# Redesigning a nanobody against immunity protein 22

The target was immunity protein 22 of a polymorphic toxin system from Actinomycetes.

Target sequence: MTNTGIFTQSAASVLQDVEEFYFGGALPWYHGSKLTEDGLHVSITLDDPESDDESKTKDYELSAAQIKEAFRKAKQKGYHLCCSAAIESEQLGFGCVQDLDIILQTACYGELVFG

Starting nanobody, numbered sequentially along the chain: QVQLVESGGGLVQPGGSLRLSCAASGFSISSYFMTWVRQAPGKGPEWIAVIRKTYVTYRTDSTKGRFTISRDNAKNTLYLQMTSLKPEDTALYYCAKAKFREGSFLIEYRGPGTQVTVSS

All structures and effects on binding were computed, not measured, and reflect how a structure prediction model judged the interface.

## 1. R52K/R59H/F100L

Predicted affinity fell sharply with R52K/R59H/F100L, leaving the starting design as the reference. In its CDR2, R52 hydrogen-bonded to the backbone of target P49 and S51, while R59 formed a salt bridge with target E111 and bonded to the L112 backbone. In CDR3, F100 lay against target P49, Y109, E111 and V113. The variant could not be placed reliably, perhaps because lysine and histidine cannot reproduce arginine's hydrogen bonding and leucine covers less surface than phenylalanine.

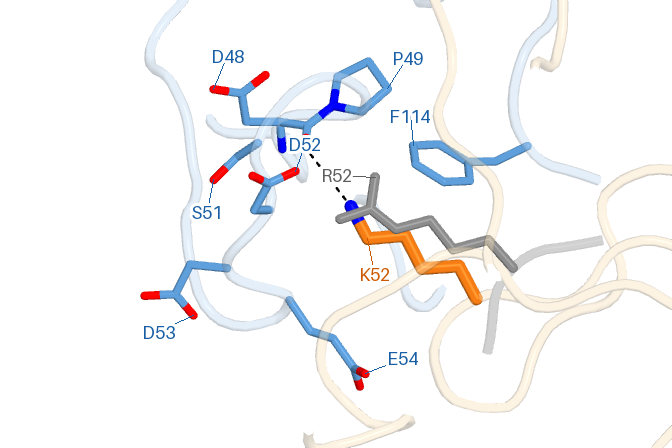
R52K beside target P49, S51 and E54, with the old side chain gray, the new one orange and target residues blue. In every panel, a dashed line is a polar contact in that particular model; the discussion ignores those that don't recur across predictions.

## 2. R52Y/E102Q/S104Q

R52Y/E102Q/S104Q underperformed the reference in silico and had no dependable binding geometry. In CDR3, E102 had bonded to target E50 through its own backbone, which glutamine retains, and S104 had only grazed target E111. Losing R52, a flexible donor to the target backbone, was therefore a plausible cause, though not an isolated one.

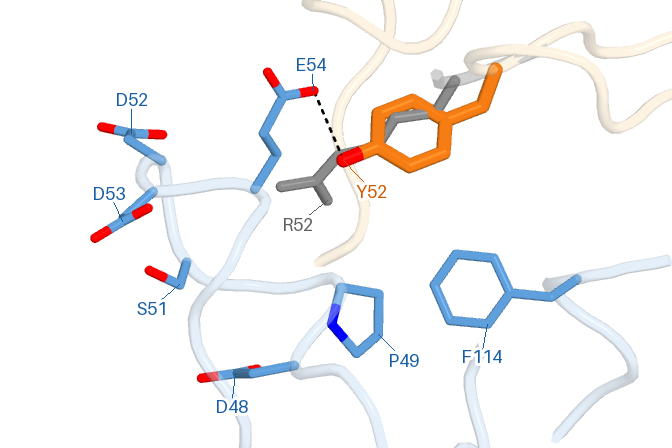
R52Y shown with the target loop from D48 to E54.

## 3. F33I/T57P/R101L

The F33I/T57P/R101L variant was predicted to bind far worse, and its position was unresolved. F33 in CDR1 had rested on target P49, V113 and F114. T57 in CDR2 had bonded to the target backbone at V113 and G115, and R101 in CDR3 had done so at target E50. Removing an aromatic ring and both polar side chains may have weakened several regions at once.

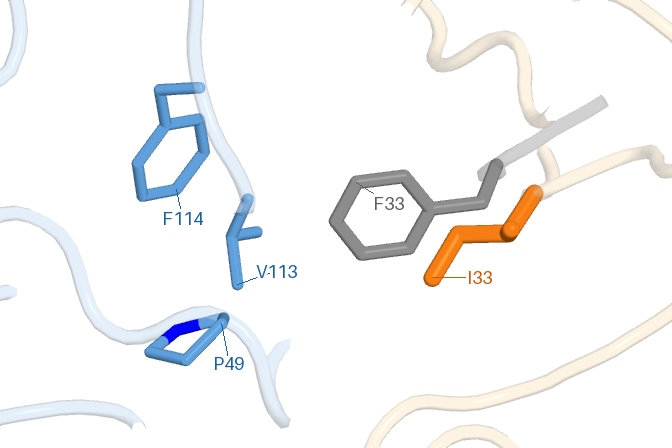
F33I next to target P49, V113 and F114.

## 4. F100L/G103L/F105I

By the score, F100L/G103L/F105I was greatly inferior. In CDR3, F100 and F105 had both contacted target V113, while G103 had brushed target Y109 and E111. No credible complex emerged despite the hydrophobic replacements, suggesting that shape mattered as well as nonpolar character.

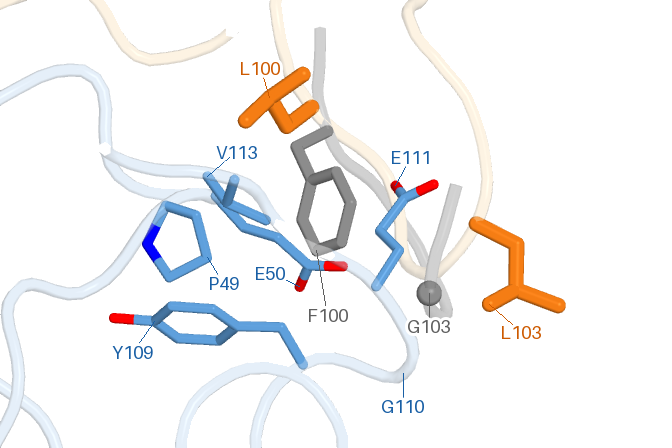
F100L and G103L with target P49, Y109, E111 and V113.

## 5. T57S/F100K/F105Y

T57S/F100K/F105Y brought a steep fall in predicted affinity and left the binding mode uncertain. All three original binder residues had leaned on target V113. Serine removed a methyl group, lysine introduced a charge and tyrosine added a hydroxyl, any of which could have disturbed this nonpolar contact.

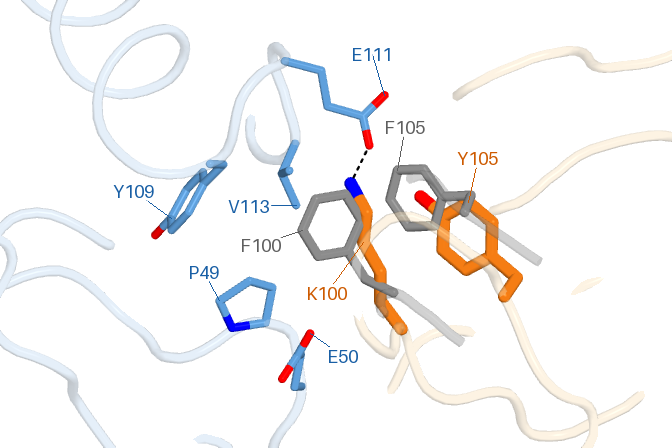
F100K and F105Y near target P49, Y109 and V113.

## 6. S31N/R52I/R59F

With S31N/R52I/R59F, the nanobody underperformed heavily in silico and found no convincing placement. S31 in CDR1 had scarcely reached target D52 and E54, so the arginine swaps seemed the likelier cause. Hydrophobic side chains could supply neither their hydrogen bonds nor the salt bridge to target E111.

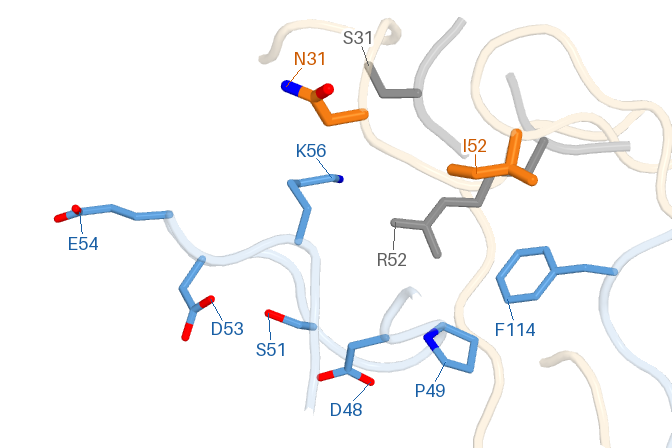
R52I and S31N with target P49, S51, D53 and E54.

## 7. R59Y/F100R/G103Q

R59Y/F100R/G103Q was predicted to bind much worse. It removed the charged partner of target E111 and replaced the ring lying on target P49 and V113. The new arginine apparently did not compensate, although the complex was too uncertain to reveal its contacts.

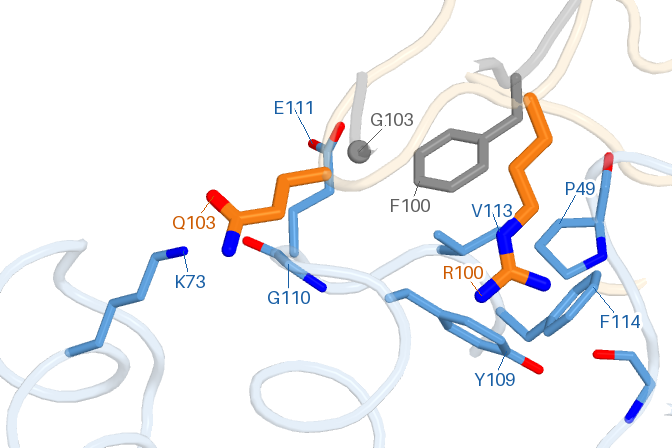
F100R and G103Q overlaid on the reference pose, with target P49, Y109, E111 and V113.

## 8. K53R/T57S/S104E

The swaps K53R/T57S/S104E proved far inferior by the score, with no trustworthy pose. K53 in CDR2 had bonded to the backbone of target E54. Although K53R and T57S were conservative, their altered shapes may have fitted poorly, and S104E may have been repelled by target E111.

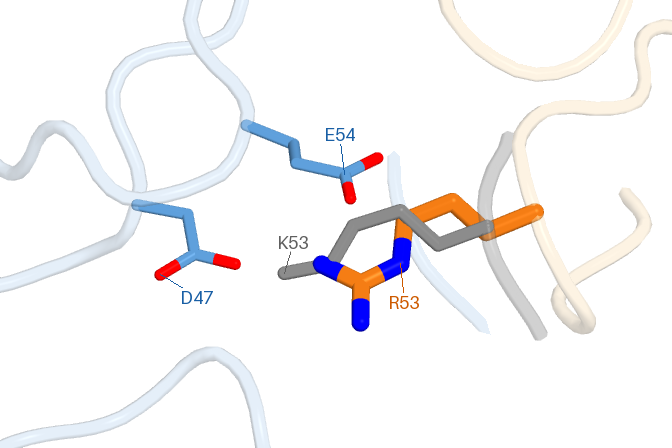
K53R beside target D47 and E54.

## 9. K53G/V56P/G103R

Predicted affinity rose with K53G/V56P/G103R, which became the reference. Where glycine had made little contact, binder R103 bonded to the backbone of target C108 and lay along Y109 and G110, despite the nearby positive charge of target K73. In CDR2, G53 gave up the bond to target E54, and P56, like the valine before it, only skimmed target G115.

Elsewhere, binder R52 moved a backbone bond from target P49 to D48, and binder Y55 lost contact with target F114. The added reach of R103 offered the simplest explanation for the gain, but glycine and proline could also have reshaped CDR2 favorably.

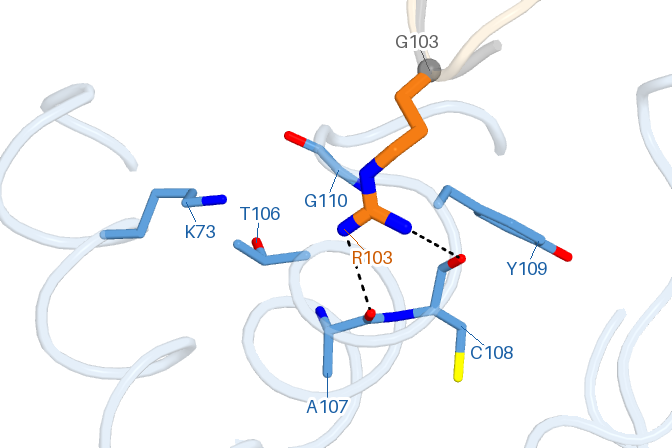
G103R with target K73, C108, Y109 and G110.

## 10. T57R/R59L/F100W

Against the new reference, T57R/R59L/F100W underperformed severely in silico and could not be positioned with confidence. The bonds from binder T57 to target V113 and G115 may have needed a short side chain, and leucine could not form a salt bridge with target E111. These accompanying swaps obscured whether tryptophan alone could replace binder F100.

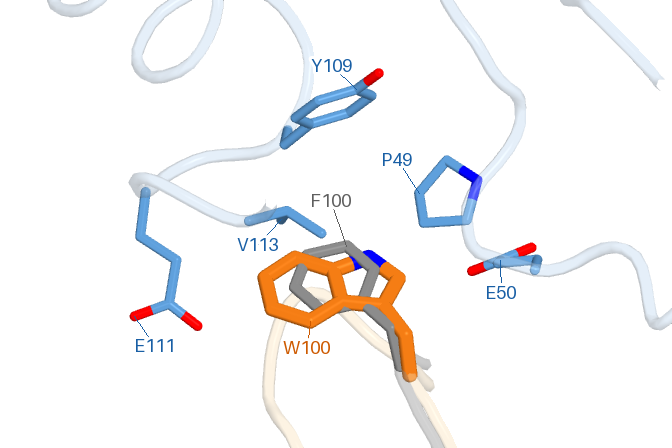
F100W beside target P49, Y109, E111 and V113.

## 11. R59L/E102Y/S104K

A large fall in predicted affinity followed R59L/E102Y/S104K, and the interface was poorly defined. Binder E102 had contributed a backbone bond and S104 very little, so suspicion again fell on losing the links from R59 to target E111 and L112.

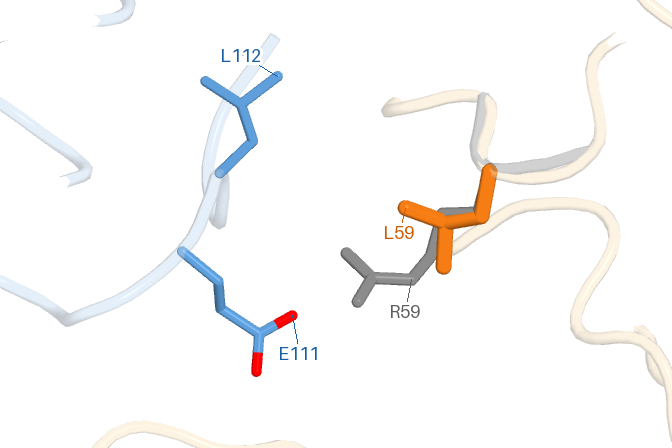
R59L superimposed on the reference pose, with target E111 and L112.

## 12. G53K/R103G/S104K

G53K/R103G/S104K was inferior to the reference by the score. Restored binder K53 formed a salt bridge with target D47 and bonded to the E54 backbone, while binder K104 hardly touched target E111. Reverting R103 removed the bond to target C108 and the close packing on Y109 and G110. A new salt bridge thus did not ensure a gain, possibly because the lost CDR3 contacts were worth more.

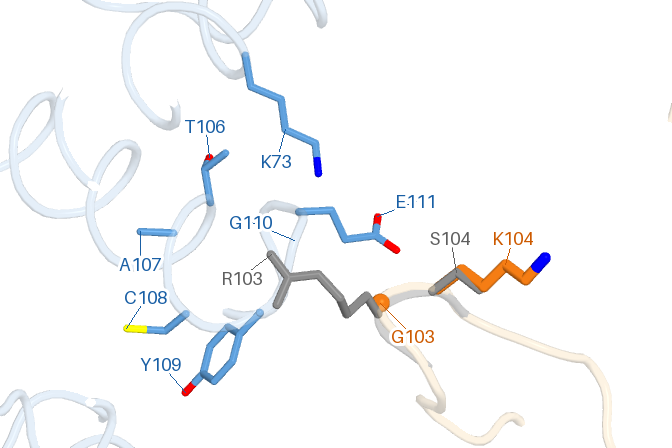
R103G and S104K with target C108, Y109, G110 and E111.

## 13. S31G/Y32K/Y55V

S31G/Y32K/Y55V outperformed the reference in silico and replaced it. In CDR1, position 31 stayed peripheral, and K32 rested on target D52 as tyrosine had. Lysine may have suited this acidic loop, although no salt bridge appeared. In CDR2, V55 kept contact with target G115 but lost P28 and W29, so the contacts alone did not explain the gain.

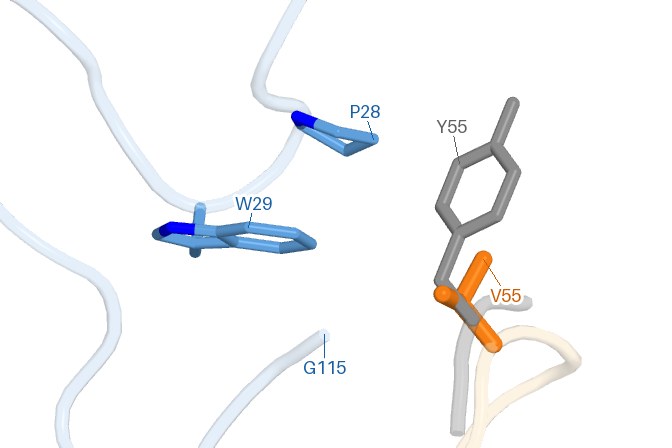
Y55V near target P28, W29 and G115.

## 14. G31T/P56V/R103G

The design carrying G31T/P56V/R103G was predicted to bind far worse and had no well-defined placement. Binder G31 and P56 had made only marginal contacts, whereas R103 had bonded to the backbone of target A107 and C108 and lain against Y109. This again pointed to R103, though losing proline's rigidity may have contributed.

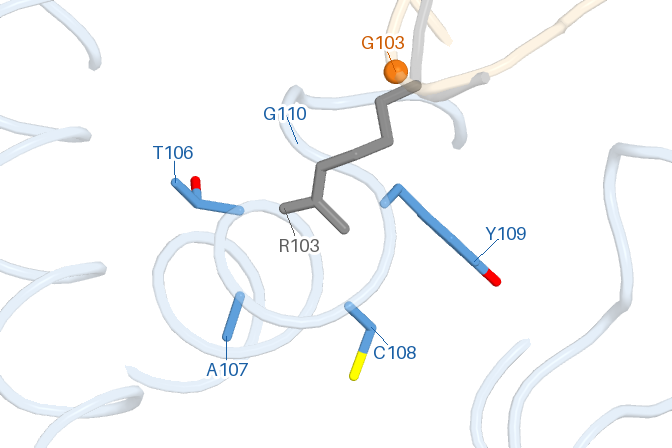
R103G mapped onto the reference pose, with target A107, C108 and Y109.

## 15. G53H/T57R/F105R

Predicted affinity dropped markedly with G53H/T57R/F105R, and the new contacts could not be established. Binder G53 had lacked a consistent partner, but T57 and F105 had both met target V113. Long, charged arginines probably suited that nonpolar side chain poorly, and T57R also put the hydrogen bonds to the target backbone at risk.

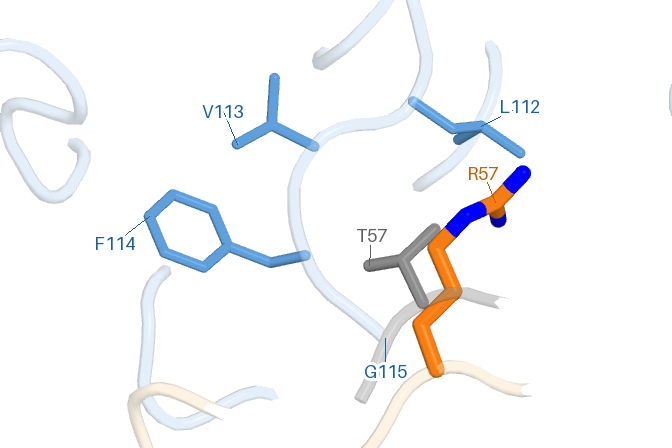
T57R alongside target L112, V113, F114 and G115.

## 16. T54D/Y58P/R101K

T54D/Y58P/R101K was superior by the score and became the reference. Neither CDR2 position had contacted the target consistently; D54 still did not, and P58 just reached target G115. Binder K101 lost the bond that arginine had made to the backbone of target E50. However, binder V55 gained packing with target W29, and binder T57 with target F114 and G115, suggesting an indirect benefit from a resettled CDR2.

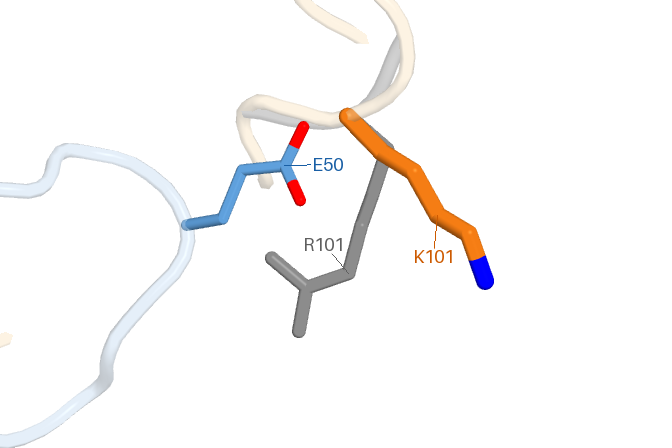
R101K beside target E50.

## What the predictions favor

The best design came from round 16 and carried S31G/Y32K/K53G/T54D/Y55V/V56P/Y58P/R101K/G103R. It was predicted to bind far better than the starting nanobody, with moderate confidence in the modelled interface.

Final sequence: QVQLVESGGGLVQPGGSLRLSCAASGFSISGKFMTWVRQAPGKGPEWIAVIRGDVPTPRTDSTKGRFTISRDNAKNTLYLQMTSLKPEDTALYYCAKAKFKERSFLIEYRGPGTQVTVSS

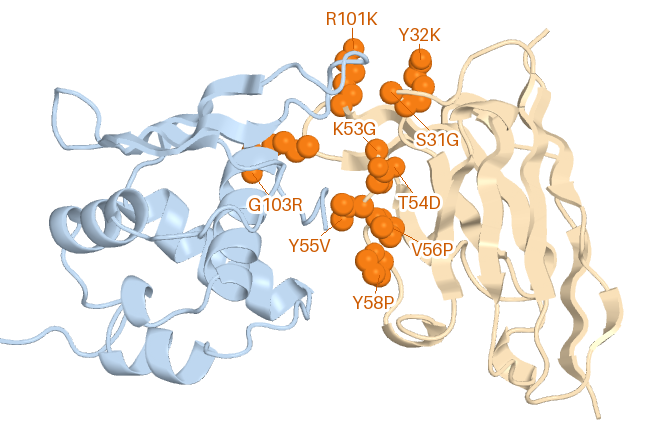
The final complex, with the target pale blue, the binder pale orange and side chains differing from the start as orange spheres.

The predictions favored a binder that covered the target's nonpolar patch and hydrogen-bonded to the surrounding backbone. Phenylalanines at binder positions 33, 100 and 105 converged on target V113, with the first two also covering P49. The small, hydroxyl-bearing T57 engaged the target's C-terminal backbone. Arginines supplied longer-reaching bonds: R52 to target D48 and S51, R59 to target E111 and L112, and R103 to target C108. Binder K32 and the backbone of E102 met the target's acidic loop.

The predictions argued against replacing binder R52, T57, R59, F100 or F105, even conservatively, against returning R103 to glycine and, on thinner evidence, against changing F33. Gains came around this core, in designs with smaller residues or prolines in CDR2 and positive charge at positions 32 and 103. Because every round combined swaps, these preferences for individual positions remain inferences.